The target is a glyoxalase/fosfomycin resistance/dioxygenase domain-containing protein: MQADVFHLAYPIKDKEDTRLFYRDILGCSVGREAKNWIDFNFFGHQLSFHIRPDAFTGPSVTNDVDGKKVPVRHFGAVLDWQDWHVLRDRLVEFNIEFVIKPYIRFKGETGEQATMFFLDPSGNALEFKSFKDRSQIFAP

The starting antibody Fv, with heavy (HC) and light (LC) chains each numbered sequentially: VH: QVQLQESGPGLVKPSQTLSLTCSFSGFSLIMTYTRVGWIRQPSGKGLEWLAYISNKDKKYYNPSLKSRLTISKDTSKNQVSLKITSVTAADTAVYFCAREFLYFLTYWGQGTLVTVSS VL: DIQMTQSTSSLSASVGDRVTITCRASQRIRFSVAWYQQKPGKAVKLLIYYANKLQSGVPSRFSGSGSGTDYTLTISSLQQEDFATYFCQQHYRNPLTFGQGTKLEIK

A model of the two together, with the target as the first chain:
Amino acid sequence: MQADVFHLAYPIKDKEDTRLFYRDILGCSVGREAKNWIDFNFFGHQLSFHIRPDAFTGPSVTNDVDGKKVPVRHFGAVLDWQDWHVLRDRLVEFNIEFVIKPYIRFKGETGEQATMFFLDPSGNALEFKSFKDRSQIFAP
Amino acid sequence: QVQLQESGPGLVKPSQTLSLTCSFSGFSLIMTYTRVGWIRQPSGKGLEWLAYISNKDKKYYNPSLKSRLTISKDTSKNQVSLKITSVTAADTAVYFCAREFLYFLTYWGQGTLVTVSS
Amino acid sequence: DIQMTQSTSSLSASVGDRVTITCRASQRIRFSVAWYQQKPGKAVKLLIYYANKLQSGVPSRFSGSGSGTDYTLTISSLQQEDFATYFCQQHYRNPLTFGQGTKLEIK
């Protein structure tokens, strides 16, 4: 059994800042919305945001990834190689600050992959990955 | 609803230090990509960016004025302050504070006039 | 530093006119242009960011365009409330810099 569309929900601090970031910077179309929540078409998947500033008052839990402290909770998508580079260029042109700057891991090797990490306006962490050879996404 | 309000001395004598405070509501300086900054406008002239400060206490100053500027914040009070030392008549202007988001100024205060005169 | 130039300091037009205000950057700024409206006695208002993105609550008669070094603000059908001074600002690199302003006078 395989799901057609993945569903994810996260808290946000502000609806209009979030709309600007996801719609105007990331290029995600807006789905349904109400006073306290907003949905996006997030690269073909349903991302639901609820306005809950209280969700951000606790301590941040991080892992050490490539010498950087990366939030344990993060989300994103695995994009086609070309689409990942298009998004990378778009983010650079919009002056987005990266937690992990876009780079290629295992260049020239099996498992060659691109990755980048950045924050949204609420501080939610996003990671976008791509594999040069897509058969490697689920490789053991 | 986002609101910013400047307060300042109105009149400052030459060579003294000008102190300004911005009080804001409807957002918190601890938010990502958010800064609070200062812009001034001498009478009948253009806008000049002075400084902004980030949630992580990173400070950015206009290089032409950097030696005279100090920006600071009090996150618990939602306040940002600016000091300009050694003022002259050229520092007479309306001073605005503004919320900066992703490098542009999304909301502005109404401004406060500061006159430098003996 | 990146200089922003608005070559027209004052412009007169009538209600209903299409008005274009231009702004030129001293180097390429990759669409990182904001436009502001300043009315006498009022707070400054953001109209446009990233060259062509309309700020929430701004009337749809306002639009922005341009690329490279040359950017424009267009008012498609001028209204009496549009009497104001308009500033461009680059948001590509510190220090943030503004154009000199274009005062729009309605006859």
């Amino acid at each position: 059994m395989q799901a057609d569309v993945f569903h994810l929900a996260y808290p946000i601090k502000d609806k209009e800042d979030t709309r600007l970031f996801y719609r105007d910077i990331l290029g995600c179309s807006v789905g349904r919305e109400a006073k306290n929540w907003i949905d996006f078409n997030f690269f073909g998947h349903q991302l639901s945001f609820h306005i809950r500033p209280d969700a951000f008052t606790g301590p941040s839990v991080t892992n050490d990834v490539d010498g950087k402290k990366v939030p344990v909770r993060h989300f994103g998508a695995v994009l086609d190689w070309q689409d990942w580079h298009v998004l990378r260029d778009r983010l650079v042109e919009f002056n987005i600050e990266f937690v992990i700057k876009p780079y290629i891991r295992f260049k020239g090797e099996t498992g060659e992959q691109a990755t980048m990490f950045f924050l949204d306006p609420s501080g939610n962490a996003l990671e976008f990955k791509s594999f040069k050879d897509r058969s490697q996404i689920f490789a053991p | 609803q986002v609101q910013l309000q400047e307060s300042g001395p109105g009149l400052v004598k030459p060579s003294q230090t000008l102190s300004l405070t911005c009080s804001f509501s409807g957002f918190s300086l601890i938010m990502t990509y958010t800064r609070v900054g200062w812009i001034r406008q001498p009478s009948g002239k253009g806008l000049e960016w002075l400084a902004y400060i980030s949630n992580k206490d990173k400070k950015y100053y206009n290089p032409s004025l950097k030696s005279r500027l100090t920006i600071s914040k009090d996150t618990s009070k939602n306040q940002v302050s600016l000091k300009i030392t050694s003022v002259t008549a050229a520092d007479t202007a309306v001073y605005f504070c503004a919320r900066e988001f992703l490098y542009f100024l999304t909301y502005w205060g109404q401004g406060t006039l500061v006159t430098v005169s003996s | 530093d990146i200089q922003m130039t608005q070559s027209t300091s004052s412009l007169s037009a009538s209600v209903g006119d299409r008005v274009t205000i231009t702004c030129r950057a001293s180097q390429r700024i990759r669409f990182s242009v904001a436009w502001y409206q300043q009315k006498p006695g009022k707070a400054v208002k953001l109209l446009i960011y990233y060259a062509n993105k309309l700020q929430s609550g701004v009337p749809s008669r306002f639009s922005g365009s341009g690329s490279g070094t040359d950017y424009t603000l267009t008012i498609s059908s001028l209204q009496q409330e549009d009497f104001a001074t308009y500033f461009c600002q680059q948001h590509y690199r510190n220090p943030l810099t503004f154009g000199q302003g274009t005062k729009l006078e309605i006859k």

All structures and binding effects here are computed rather than measured.

The first step swaps LC Tyr50Phe in CDR-L2, where the tyrosine rests against target Phe94 and hydrogen-bonds to its backbone. Predicted affinity shows no departure from the starting Fv, which remains the working design. The phenylalanine loses the hydrogen bond but touches both Ile25 and Phe94 of the target, suggesting that the hydroxyl is dispensable.

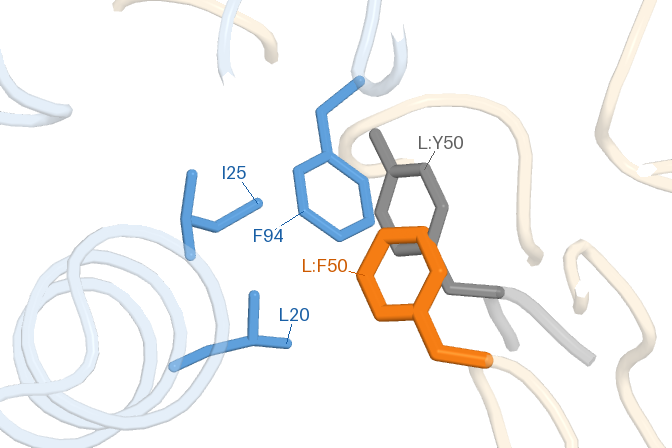
LC Tyr50Phe is shown with target Leu20, Ile25 and Phe94, with the old side chain gray, the new one orange and target residues blue. Each close-up shows one of several predicted models, with close polar atoms joined by dashes; some don't hold up in repeat predictions, and the text doesn't count them.

The next step pairs LC Arg30Ser in CDR-L1 with LC Tyr92Glu in CDR-L3. The arginine lies against target Glu93, and the tyrosine grazes target Asn95. The computed outcome is flat for binding, and neither swap is kept. Serine still reaches target Glu93, while LC Glu92 makes a backbone hydrogen bond with target Asn95. Neither original side chain seems essential.

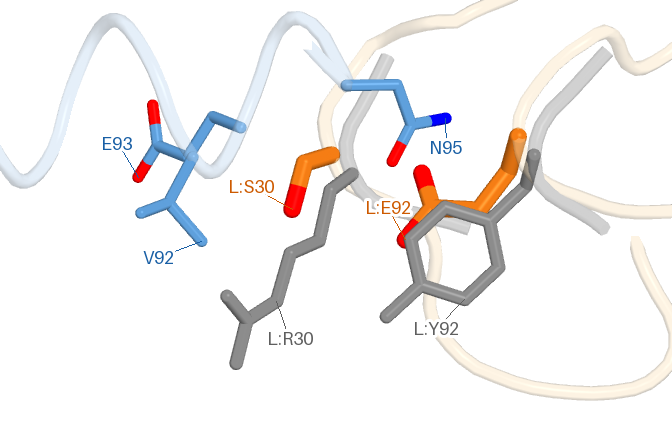
LC Arg30Ser and LC Tyr92Glu are shown with target Val92, Glu93 and Asn95.

HC Ile30Asp and HC Tyr33Gly come together in CDR-H1. The isoleucine only brushes target Lys13, whereas the tyrosine contacts target Phe21, Glu97, Leu119, Asp120 and Pro121 and hydrogen-bonds to the Leu119 backbone. Against the working design, this variant ranks far lower for predicted binding and is dropped. It yields no reliable model of the complex. Losing the ring is a plausible cause, though this step cannot separate the swaps.

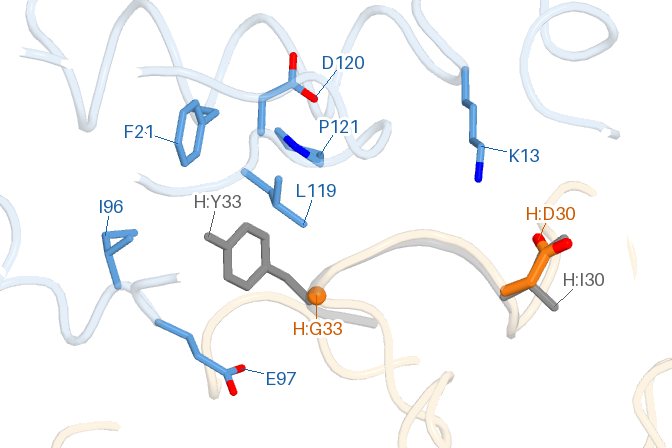
HC Ile30Asp and HC Tyr33Gly are shown with target residues including Lys13, Phe21, Leu119 and Pro121.

HC Tyr33Ser changes that same tyrosine alone, at its seat among target Phe21, Leu119 and Pro121. The variant is predicted to bind far more weakly than the working design and is set aside. Its position on the target is uncertain. Serine retains a hydroxyl, but is probably too short to reach the target backbone or fill the ring's space.

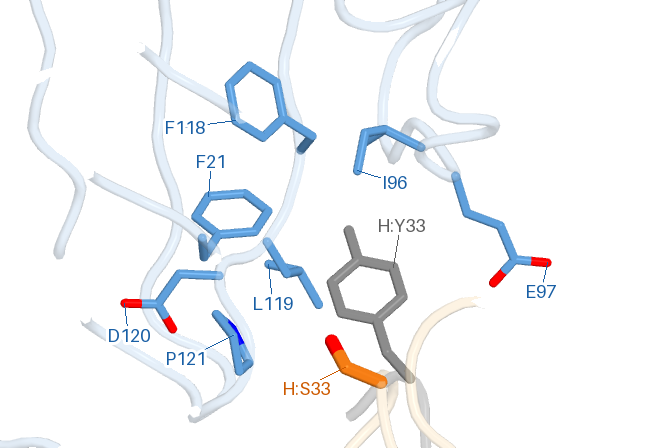
HC Tyr33Ser is shown with target residues including Phe21, Ile96, Leu119 and Pro121.

HC Phe101Leu in CDR-H3 is combined with LC Tyr50Asn. The phenylalanine sits against target Asp17, Leu20 and Pro121, and the tyrosine against target Phe94. Predicted affinity declines steeply, so the working design stands. No dependable pose emerges. Both swaps remove an aromatic ring from a largely nonpolar contact, and either or both could be responsible.

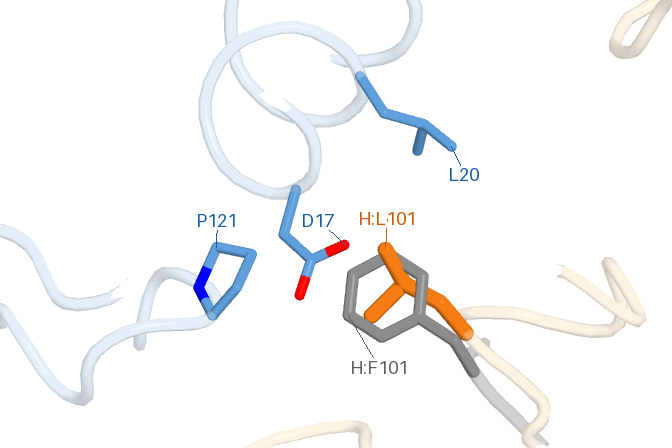
HC Phe101Leu is shown with target Asp17, Leu20 and Pro121.

The following step joins HC Thr32Val in CDR-H1 to LC Ser56Lys in CDR-L2. The threonine touches target Pro121 and shares a backbone-to-backbone hydrogen bond with it, while the serine hardly reaches target Glu16. The computed outcome is positive for binding, and both swaps enter the working design. Valine preserves the threonine's contacts and adds target Leu119. Lysine forms a salt bridge with target Glu16, although it approaches the like charge of target Arg19. Better nonpolar fit, the new charge pair or both may explain the gain.

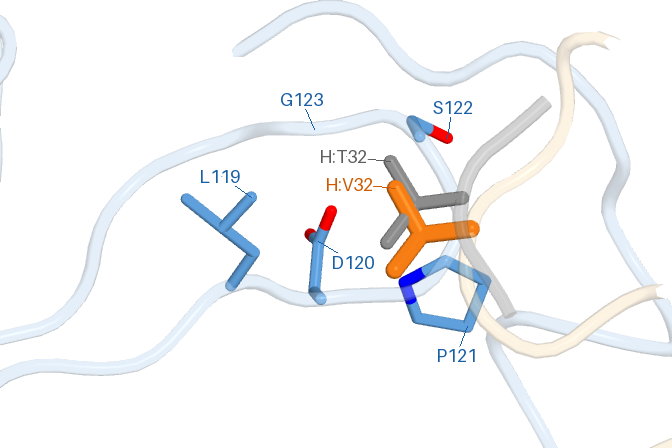
HC Thr32Val is shown with target Leu119 through Gly123.

HC Val32Asp and LC Lys56Ser revisit those positions, replacing the valine on target Leu119 and Pro121 and the lysine paired with target Glu16. Benchmarked against the working design, the variant ranks lower for predicted binding, so valine and lysine stay. Aspartate holds on to target Pro121 and hydrogen-bonds to the backbone of target Gly123, but the Leu119 contact is gone, as is the lysine's salt bridge. Both losses may matter, and their shares remain unresolved.

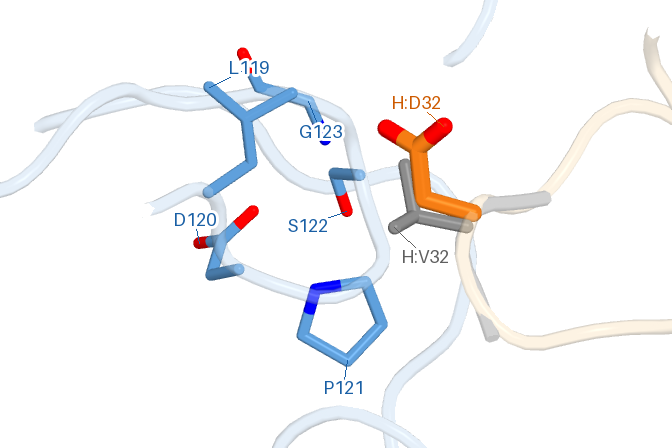
HC Val32Asp is shown with target Leu119 through Gly123.

HC Tyr33Lys replaces the ring that now contacts target Phe21, Ile96 and Leu119 through Pro121. The variant is expected to bind far more weakly than the working design and is discarded. It cannot be placed on the target with confidence. Length alone apparently does not substitute for tyrosine, perhaps because a flexible, charged chain suits this mostly nonpolar site poorly.

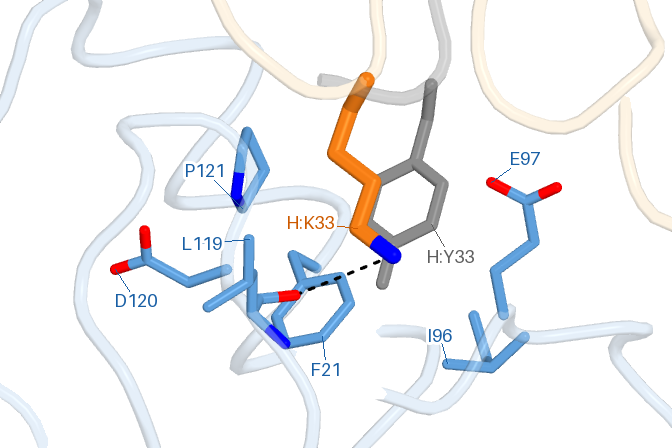
HC Tyr33Lys is shown with target residues including Phe21, Ile96, Leu119 and Pro121.

HC Met31Tyr in CDR-H1 accompanies HC Arg99Lys in CDR-H3. The methionine lies against target Lys13 and Pro121, and the arginine forms a salt bridge with target Asp17. Predicted affinity is essentially unchanged, and neither swap is carried forward. Tyrosine keeps the contact with target Lys13 and lysine keeps the salt bridge, so either positive side chain may serve at HC position 99.

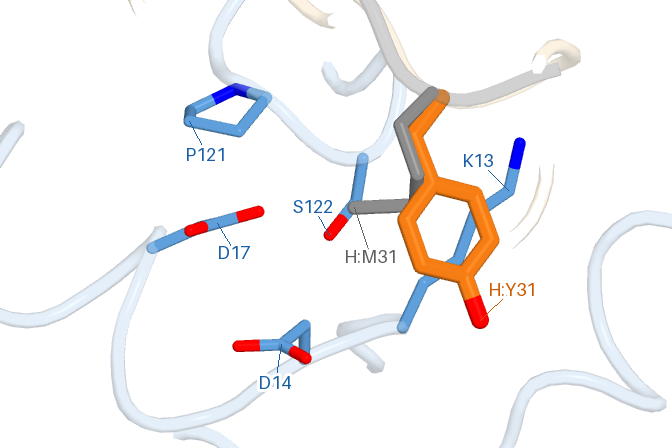
HC Met31Tyr is shown with target residues including Lys13, Asp17 and Pro121.

HC Ile30Pro alters the isoleucine that skims target Lys13. The computed effect on binding is neutral, leaving the working design as it is. Proline makes the same marginal contact, which suggests that the isoleucine contributes little.

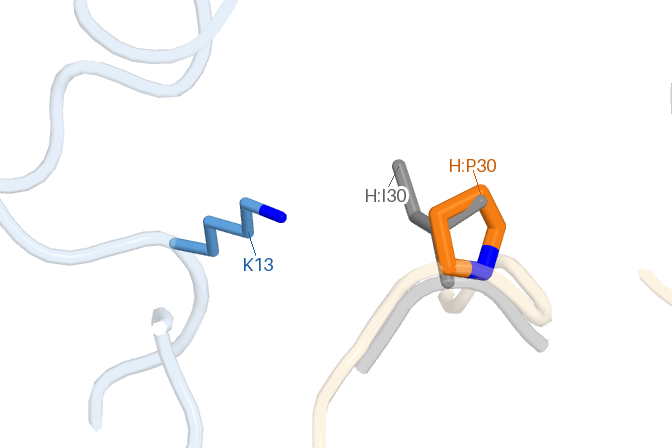
HC Ile30Pro is shown with target Lys13.

HC Ile30Asp now stands alone, again replacing the isoleucine beside target Lys13. Compared with the working design, the variant ranks higher for predicted binding, and the swap is adopted. Aspartate makes a salt bridge and a backbone hydrogen bond with that lysine, so a complementary charge probably supplies what isoleucine and proline cannot. This also points to HC Tyr33Gly as the cause of the earlier pair's decline.

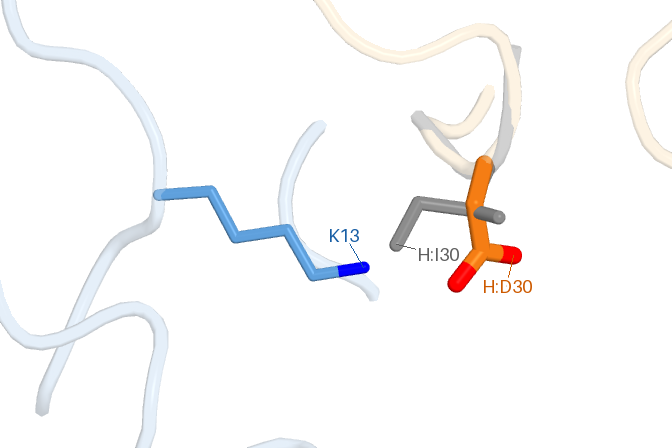
HC Ile30Asp is shown with target Lys13.

HC Tyr33Ser is next paired with HC Phe101Gly. The tyrosine contacts target Phe21, Ile96, Leu119 and Asp120, and the phenylalanine covers target Asp17, Leu20 and Pro121. Modelled binding is far weaker than for the working design, and the pair is rejected. There is no trustworthy pose to inspect. Since the serine swap alone causes a large drop, this step says little about the glycine.

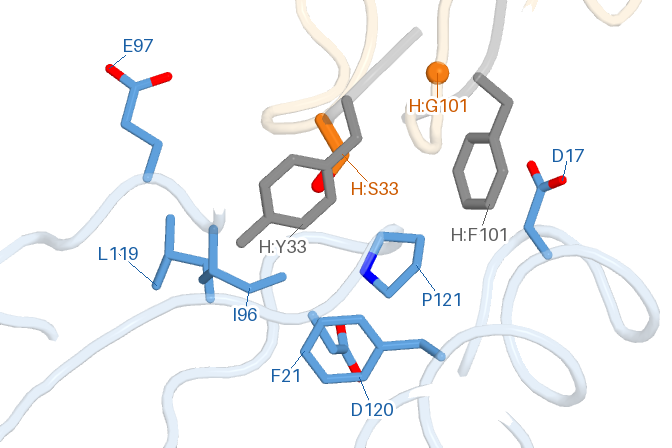
HC Tyr33Ser and HC Phe101Gly are shown with target residues including Asp17, Phe21, Leu119 and Pro121.

Another step combines HC Phe101Gly with LC Arg30Gly, changing the ring on target Asp17, Leu20 and Pro121 and the arginine on target Glu93. Predicted affinity falls far below that of the working design, which is retained. HC Gly101 has no stable contact, LC Gly30 scarcely meets target Glu93, and LC Lys56 no longer rests against target Glu16. The missing ring is the likelier cause, given the earlier tolerance of serine at LC position 30, but no variant isolates it.

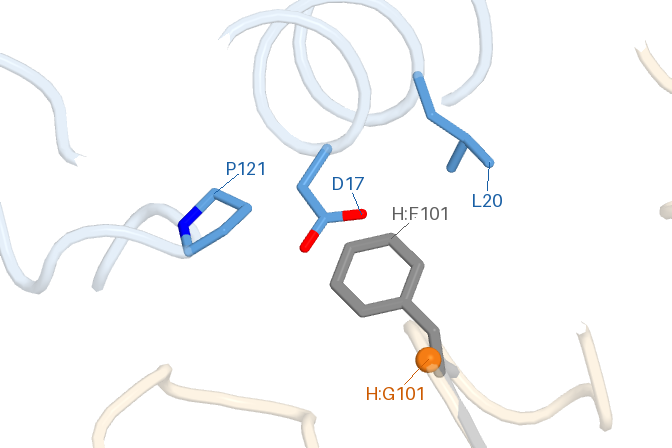
HC Phe101Gly is shown with target Asp17, Leu20 and Pro121.

HC Arg35Gln in CDR-H1 replaces an arginine that forms a salt bridge with target Glu97. The computed outcome is level with the working design, and arginine stays. Glutamine makes no lasting contact with the target, so that salt bridge appears to add little.

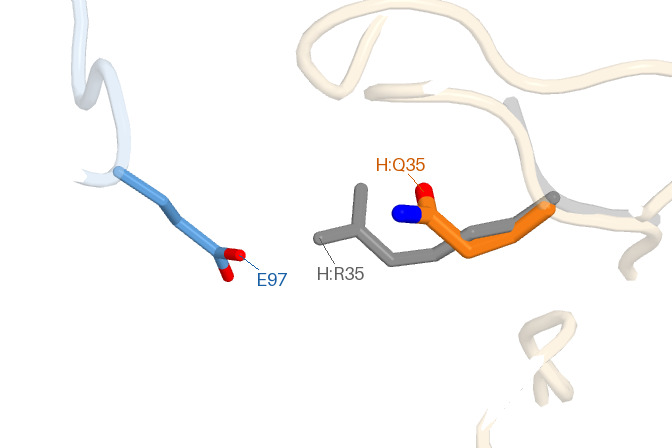
HC Arg35Gln is shown with target Glu97.

HC Tyr103Ser in CDR-H3 comes with LC Val33Phe in CDR-L1. The tyrosine leans on target Asn95, while the valine has no persistent target contact. Set against the working design, the variant ranks higher for predicted binding, and both swaps are kept. Neither new residue touches the target consistently, so direct contacts do not explain the gain. Elsewhere, LC Phe31 gains contact with target Glu93 and Phe94, and LC Tyr49 hydrogen-bonds to target Arg23, while backbone hydrogen bonds to target Lys13 and Asn95 disappear. The loops may settle differently, but neither swap can be credited alone.

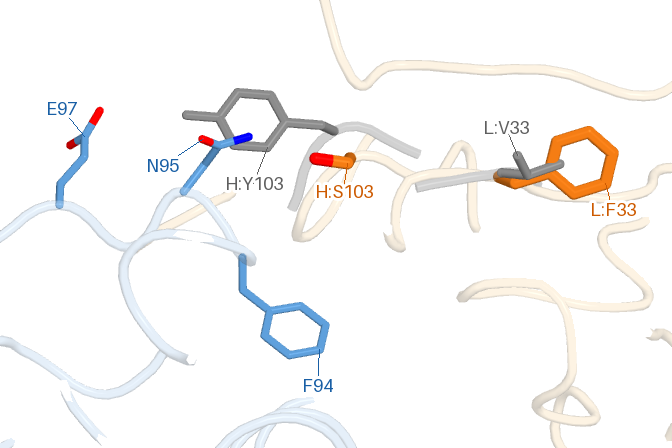
HC Tyr103Ser and LC Val33Phe are shown with target Phe94, Asn95 and Glu97.

The best design overall carries HC Ile30Asp, HC Thr32Val, HC Tyr103Ser, LC Val33Phe and LC Ser56Lys. It has a confidently modelled interface and is predicted to bind far better than the start: VH: QVQLQESGPGLVKPSQTLSLTCSFSGFSLDMVYTRVGWIRQPSGKGLEWLAYISNKDKKYYNPSLKSRLTISKDTSKNQVSLKITSVTAADTAVYFCAREFLSFLTYWGQGTLVTVSS VL: DIQMTQSTSSLSASVGDRVTITCRASQRIRFSFAWYQQKPGKAVKLLIYYANKLQKGVPSRFSGSGSGTDYTLTISSLQQEDFATYFCQQHYRNPLTFGQGTKLEIK

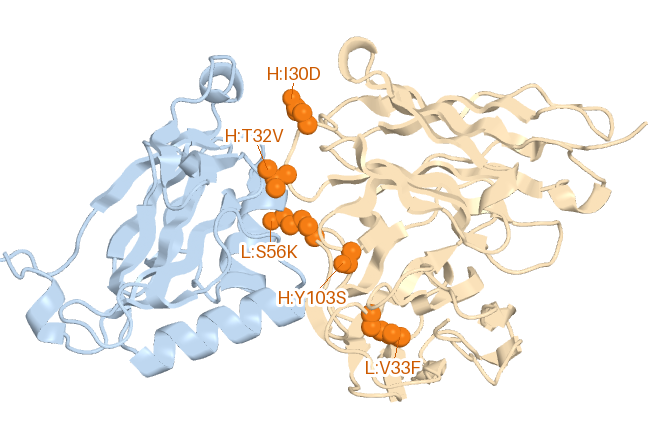
The whole final complex is shown with the target pale blue, the binder pale orange and side chains that differ from the start as orange spheres.

The predictions favor an aromatic core: tyrosine at HC 33 against target Phe21, Ile96 and Leu119 through Pro121, and probably phenylalanine at HC 101 against target Asp17, Leu20 and Pro121. Beside that core, they favor aspartate at HC 30, facing target Lys13. Valine at HC 32, on target Leu119 and Pro121, and lysine at LC 56, near target Glu16, are supported only as a pair, as are serine at HC 103 and phenylalanine at LC 33.

There is more latitude at LC 50, where tyrosine or phenylalanine covers target Phe94, at HC 99, where arginine or lysine meets target Asp17, and at HC 35, which tolerates losing its charge. The predictions argue against small or charged residues at HC 33 and, on evidence from paired swaps only, against giving up the ring at HC 101.